# Editing a minibinder against CDC14A

The target was isoform 4 of the dual specificity protein phosphatase CDC14A.

Target sequence: MAAESGELIGACEFMKDRLYFATLRNRPKSTVNTHYFSIDEELVYENFYADFGPLNLAMVYRYCCKLNKKLKSYSLSRKKIVHYTCFDQRKRANAAFLIGAYAVIYLKKTPEEAYRALLSGSNPPYLPFRDASFGNCTYNLTILDCLQGIRKGLQHGFFDFETFDVDEYEHYEVILFTPLKPTFLISKSIM

Starting binder: EEFSEKDLLALGELMMGPRFKELLAKYKKKKEEEDDDDEVKEEFRKEIEKEFEKIKKKIQKKDN

Co-folded model of the target and the binder:
């Protein structure tokens, strides 16, 4: 699944001639034919220890909204859209998870199909997400594990992005985190 | 079809925030103390599903 430009050689294709995921060494410049974007500095995981992801359901929702807006944008309608990330293993794992989740939720791919797309081309393996346990990690979650979890949540009606209230979810997180703020956790901004 | 342990862990990380850390600590402690991993796993599954229903009620708009 090779792209047209040298920077897209080996990129993962999610929609033919339209949506790609790429790991790039340098920040690309958008062209008349290609729109590049990254969420690496926008959707940032808040760790408790050495954990680095997966990004939570609110971040997945916000990503999907951003990508849907780009795909429906008049000014981008004739361009390839490329979600790019860097070679930082932690950022790359989260970025890949986000577009994989989009594929499961909106492109109606199975977790296995979405994961296969992420492994296409010459892409190195993705770093599994470690848990937030202090000291030794007690479990790891691969991107595939997380995509399978999303599918299960959708199938069982635990969430539905058509009715998802992201502000209420983030408010709920703040309420639960604040009362459970033990001496062992470092508080982030509540506001 | 059924929730695997990995499904529950993934959904916990995605949906529950600090509550999942508390439930995970209980599960790990029981797993170390019990000699029936299947019973402990099923108890954990039930607790997680109960918490998912609470979260669902709080984060989904009533559109219909």
């Amino acid at each position: 699944m090779a792209a047209e430009s040298g920077e897209l050689i080996g990129a993962c294709e999610f929609m033919k001639d339209r949506l790609y995921f790429a790991t790039l060494r340098n920040r690309p410049k958008s062209t008349v034919n290609t729109h590049y974007f990254s969420i690496d500095e926008e959707l940032v995981y808040e760790n408790f220890y050495a954990d680095f992801g997966p990004l939570n359901l609110a971040m997945v929702y916000r990503y999907c909204c951003k990508l849907n807006k780009k795909l429906k944008s008049y000014s981008l309608s004739r361009k390839k859209i490329v979600h790019y990330t860097c070679f930082d293993q932690r950022k790359r794992a989260n970025a890949a998870f986000l577009i994989g989740a989009y594929a499961v939720i909106y492109l109606k791919k199975t977790p296995e199909e979405a994961y296969r797309a992420l492994l296409s081309g010459s892409n190195p393996p993705y770093l599994p997400f470690r848990d937030a346990s202090f000291g030794n990690c007690t479990y790891n979650l691969t991107i595939l594990d997380c995509l399978q979890g999303i599918r299960k949540g959708l199938q069982h009606g635990f969430f539905d992005f058509e009715t998802f209230d992201v502000d209420e979810y983030e408010h709920y997180e703040v309420i639960l985190f604040t009362p459970l703020k033990p001496t062992f956790l470092i508080s982030k901004s509540i506001m | 079809e059924e929730f695997s342990e990995k499904d529950l862990l993934a959904l916990g990380e995605l949906m529950m925030g600090p509550r999942f850390k508390e439930l995970l600590a209980k599960y790990k402690k029981k797993k170390e103390e019990e000699d029936d991993d299947d019973e402990v796993k099923e108890e954990f599954r039930k607790e997680i599903e109960k918490e998912f229903e609470k979260i669902k009620k709080k984060i989904q708009k009533k559109d219909n």

All structures and binding changes here were computed, and none was checked by measurement.

## 1. A10Q+K56N

With A10Q+K56N, predicted binding was much weaker than for the starting design, which remained the parent. In binder helix 1, A10 had grazed target L141, D145, C146 and G149. In helix 3, K56 had hydrogen-bonded to the backbone of target G157. The variant could not be placed reliably, so crowding by glutamine and asparagine's shorter reach were only possible explanations.

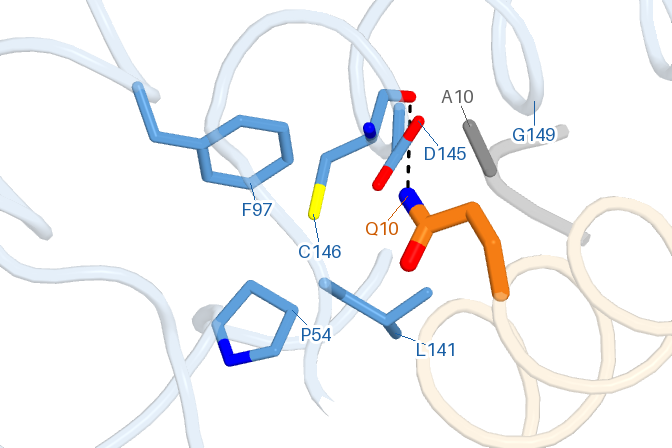
A10Q near target L141, D145 and C146, with the old side chain gray, the new one orange and target residues blue. Only one of the repeated predictions is pictured each time, with dashes for its possible hydrogen bonds; only those that persist from model to model count as bonds in the text.

## 2. L9R+P18K

The calculation disfavored L9R+P18K. Binder L9 had rested on target Y139, and P18, in helix 2, on target F177. Both edits put a charge where a nonpolar residue had met an aromatic ring, but the pose was too uncertain to show the consequences.

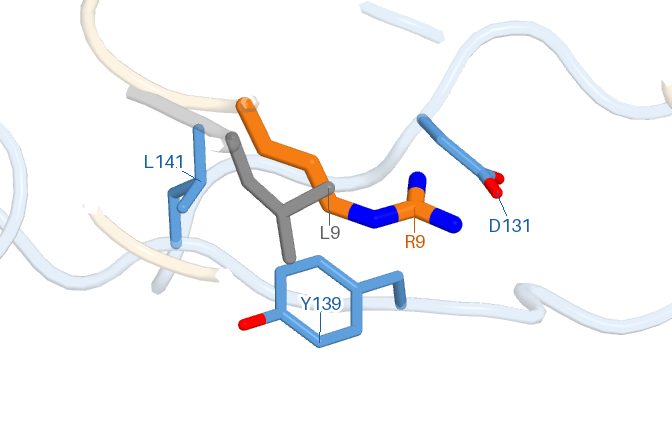
L9R beside target D131, Y139 and L141.

## 3. E2I+F3Y+L14K

E2I+F3Y+L14K made predicted binding far weaker. Binder E2 and F3, in the opening loop, had touched target K152, while L14 had nestled among target P54, N56, F97 and I150. No dependable pose emerged, though lysine in that largely nonpolar pocket was a plausible liability.

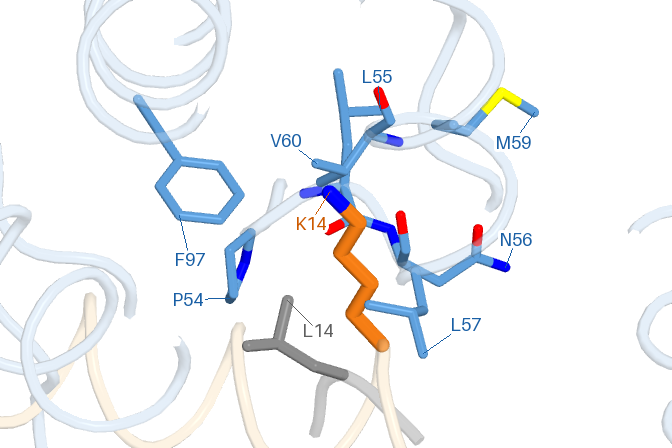
L14K near target P54, L57 and F97, with the variant overlaid on the parent's pose.

## 4. K56R+Q60I

K56R+Q60I left predicted binding essentially unchanged and was not kept. Arginine still lay against target F158 but lacked the hydrogen bond to G157. In the binder's closing loop, isoleucine gave up glutamine's bonds to target D160 and T163. These polar contacts seemed dispensable.

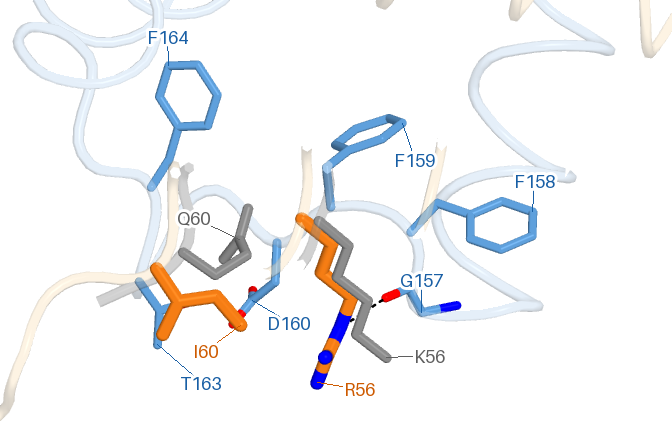
K56R+Q60I near target G157, F158, D160 and T163.

## 5. D7E+L9I

Predicted binding was much stronger with D7E+L9I, which became the parent. In binder helix 1, the longer glutamate kept the salt bridge to target K152 and also reached Q148. Isoleucine retained target Y139 and added nonpolar contact with L141. Elsewhere, binder K28 gained a salt bridge to target D131. Neither edit could be credited alone.

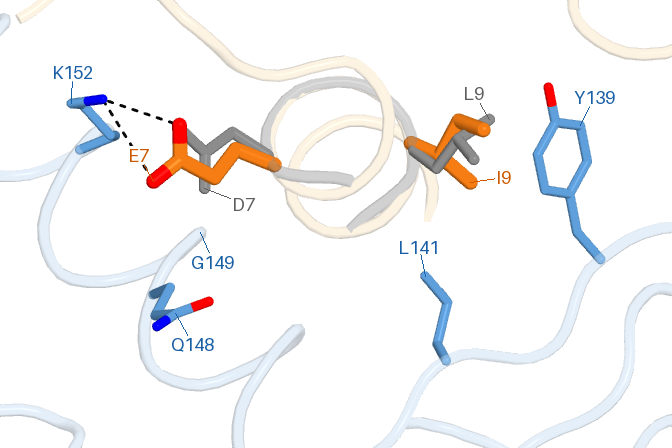
D7E+L9I with target Y139, L141, Q148 and K152.

## 6. K6N+E7H+F52Y

K6N+E7H+F52Y was strongly disfavored by the calculation. Binder helix 1 lost its salt bridges to target D145 and K152, and hydrogen bonds to D145 and Q148 apparently did not compensate. The pose also shifted, although binder Y52, in helix 3, still met target F158.

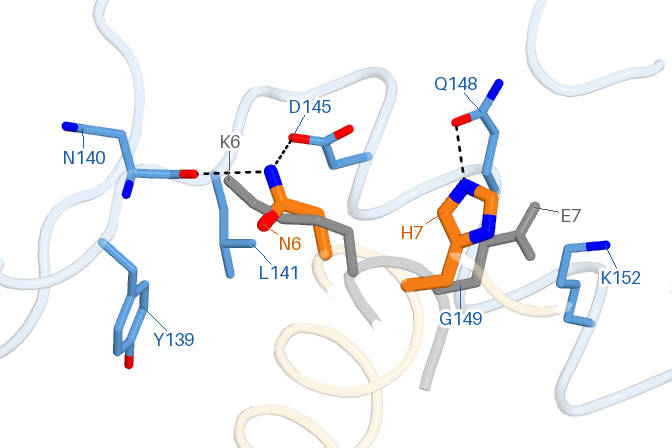
K6N+E7H facing target D145, Q148 and K152.

## 7. K6Y+R19I

For K6Y+R19I, predicted binding fell sharply. Tyrosine lay against target Y139 and D145, without lysine's salt bridge to D145 or hydrogen bond to N140. In binder helix 2, isoleucine kept target F177 but lost arginine's salt bridge to E173. Either loss might have mattered.

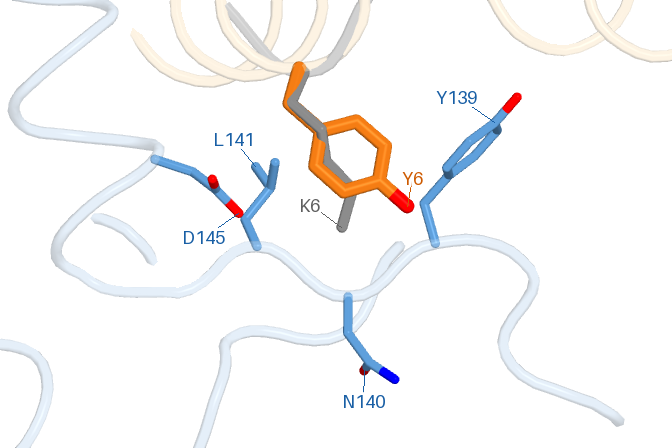
K6Y beside target Y139, N140 and D145.

## 8. I9Y+A10H

I9Y+A10H weakened predicted binding. Binder Y9 kept target Y139 but let go of L141. Histidine reached farther than alanine, touching target F97 and I150 and bonding to the backbone of C146. Its bulk may have unsettled the helix, since binder E13 lost target P54.

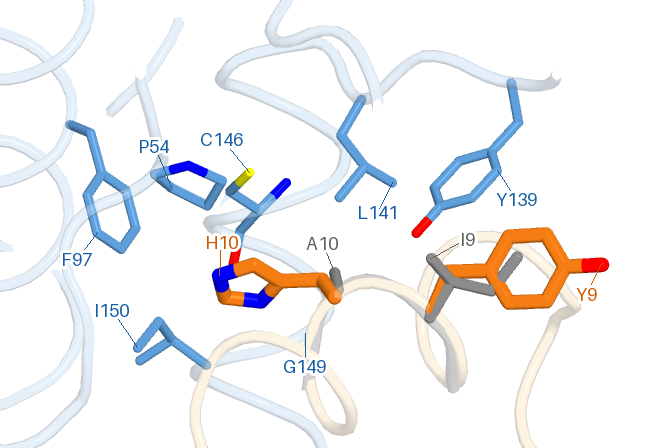
I9Y+A10H among target F97, Y139, L141 and C146.

## 9. E13K+L14I+P18R

The calculation favored E13K+L14I+P18R, and this variant became the parent. Binder E13 had only rested on target P54, whereas lysine added a salt bridge to D51 and hydrogen bonds to the backbones of G53 and R130. Binder I14 preserved its backbone bonds while trading target N56 for P54 and C146. Binder R18 bonded to the backbone of target E46. Positive charge plausibly suited these acidic loops, though no edit was tested alone.

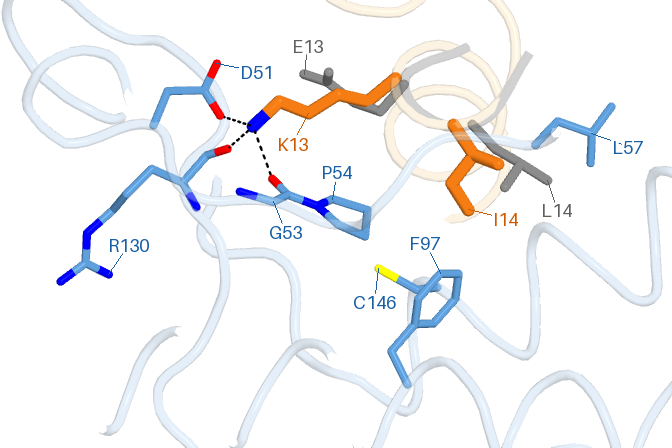
E13K+L14I with target D51, G53, P54, F97 and R130.

## 10. E5L+E53G+K61M

E5L+E53G+K61M made little difference to predicted binding, so the parent stayed. Binder L5 touched target Y139 without glutamate's hydrogen bond, and G53, in binder helix 3, only brushed target F158. In the closing loop, methionine lost target F164 and D165 but kept the backbone bond to T163, which needs no particular side chain.

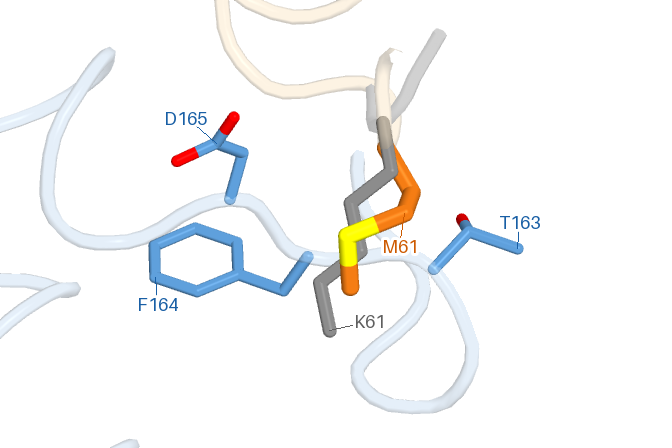
K61M alongside target T163, F164 and D165.

## 11. K6Y+E22I

With K6Y+E22I, predicted binding was stronger, and both edits were carried forward. The tyrosine ring spread over target Y139, L141 and D145, exchanging lysine's polar bonds for packing. Binder position 22, in helix 2, had no stable target contact before or after. The contrast with variant 7 cast suspicion on R19I there, although the parents differed too.

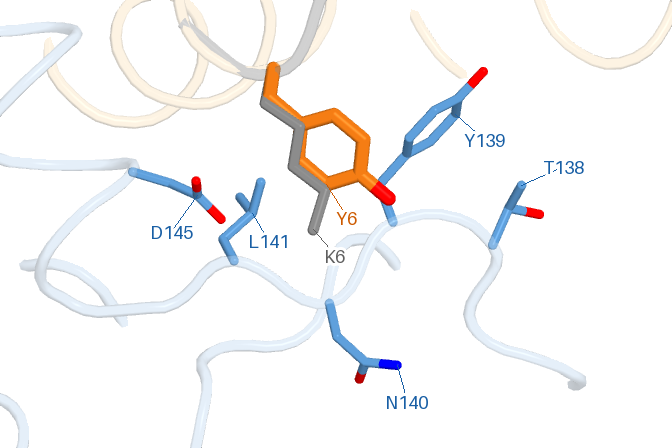
K6Y against target Y139, L141 and D145.

## 12. I14Y+Y27V+I55L

Predicted binding was far weaker for I14Y+Y27V+I55L. Binder Y14 added hydrogen bonds to the backbones of target C146, G149 and I150 but lost packing with L57, perhaps being too large for the pocket. In helix 2, valine lost a faint contact with target Y139. In helix 3, leucine still met target Y169 and Y172.

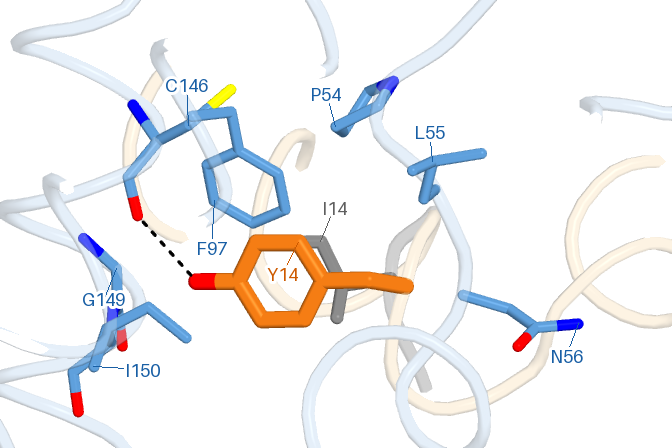
I14Y among target F97, C146, G149 and I150.

## 13. E1T+R18K+F52Y

The calculation strongly disfavored E1T+R18K+F52Y. The binder's first residue lost its backbone bond to target H156. Lysine formed a salt bridge with target E46 in place of arginine's packing and hydrogen bond, while binder Y52 stayed on target F158. These modest changes did not explain so large a drop.

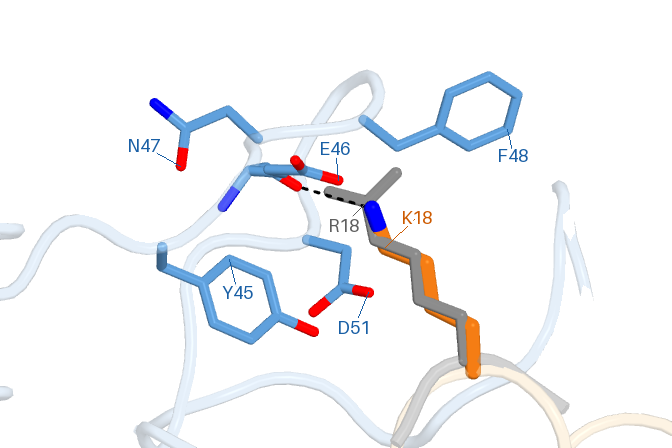
R18K near target E46, F48 and D51.

## 14. E2I+K31R

Predicted binding held about level with E2I+K31R, which was not adopted. Binder I2 kept its backbone bond to target K152, and R31, in helix 2, hydrogen-bonded to target Y139 as lysine had. This tolerance suggested that E2I had not been the main problem in variant 3.

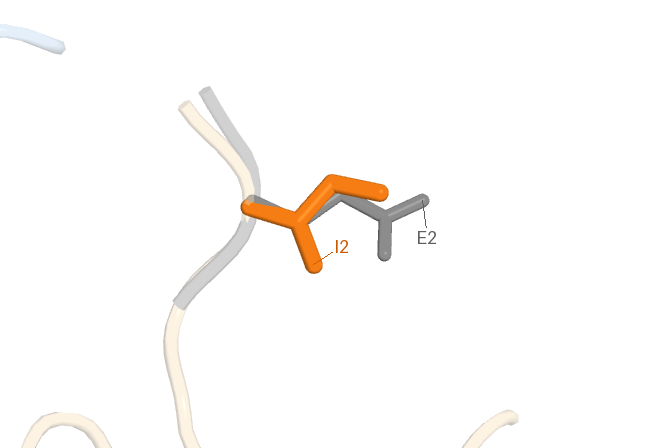
E2I, with no target residue close enough to be drawn.

## 15. A10F+F52Y

A10F+F52Y gave much weaker predicted binding. Phenylalanine pushed toward target P54, F97 and I150, around the pocket holding binder I14, and binder K13 lost its salt bridge to target D51. Crowding was a reasonable inference. Binder Y52 gained bonds to the backbones of target G157 and F158, yet once again belonged to a strongly disfavored variant.

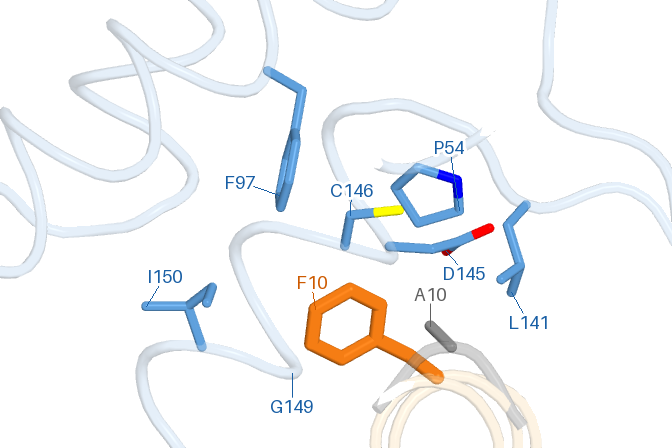
A10F near target P54, F97, C146 and I150.

## 16. A10G+M15Y+K58E

A10G+M15Y+K58E was disfavored by the calculation. Glycine, which tends to loosen helices, retained little of alanine's packing on target D145 and C146. Binder Y15 kept methionine's contacts and added a bond to the backbone of target F158, while E58, in helix 3, still touched target Y172. Position 10 may have needed some side chain, though only a small one.

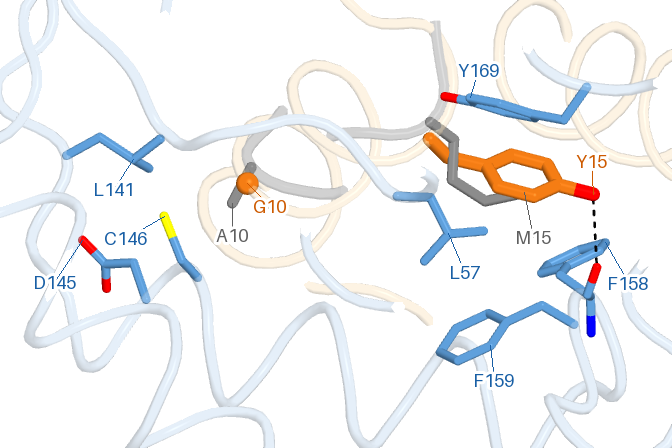
A10G+M15Y with target L57, D145, C146 and F158.

## 17. I14Y+R18E+Y27M

I14Y+R18E+Y27M weakened predicted binding greatly. Binder Y14 again made extra hydrogen bonds, this time losing packing with target P54 and L57. Binder E18 touched target F177 instead of E46, consistent with repulsion between like charges, and M27 had no lasting target contact.

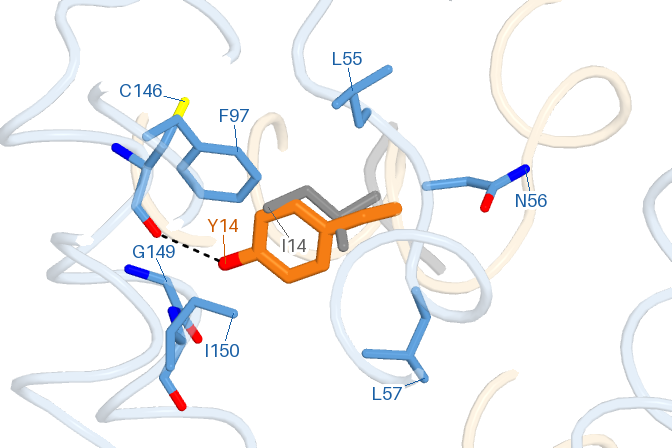
I14Y beside target L57, F97, C146 and I150.

## The final design

The best design was variant 11, carrying K6Y+D7E+L9I+E13K+L14I+P18R+E22I relative to the start. Its predicted binding was far stronger, and its interface was modelled with confidence.

Final binder: EEFSEYELIALGKIMMGRRFKILLAKYKKKKEEEDDDDEVKEEFRKEIEKEFEKIKKKIQKKDN

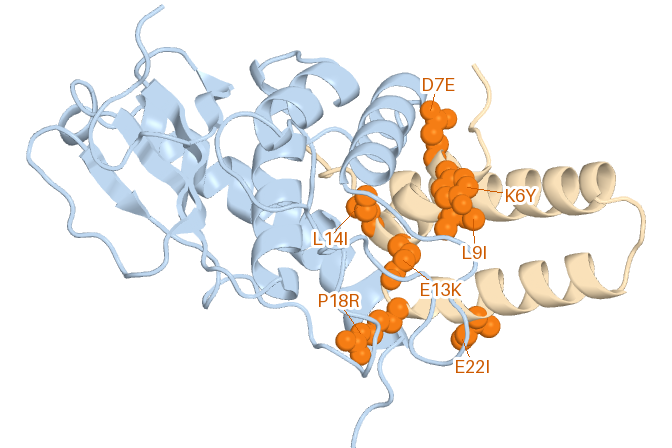
The final complex, with the target pale blue, the binder pale orange and the side chains changed from the start as orange spheres.

## What the predictions favored

Because edits always came in groups, these preferences remained inferences. At the center, the predictions favored a branched aliphatic residue at binder position 14, with isoleucine fitting among target P54, L57, F97, C146 and I150. Beside it, they favored alanine at 10. Binder Y6 and I9 covered target Y139 and L141, while binder M15 and F52 lay against target F158.

Around that packing, the favored design paired opposite charges: binder E7 with target K152, binder K13 with target D51, binder R19 with target E173, and binder K28 with target D131. Arginine at 18 suited the backbone of target E46. Binder positions 2, 5, 31, 53, 56, 60 and 61 tolerated the substitutions in variants 4, 10 and 14.

The predictions argued against lysine or tyrosine at 14, larger residues or glycine at 10, arginine or tyrosine at 9, lysine or glutamate at 18, and tyrosine at 52. Extra hydrogen bonds did not rescue variants with bulky residues at 10 or 14, where a close fit appeared to matter more.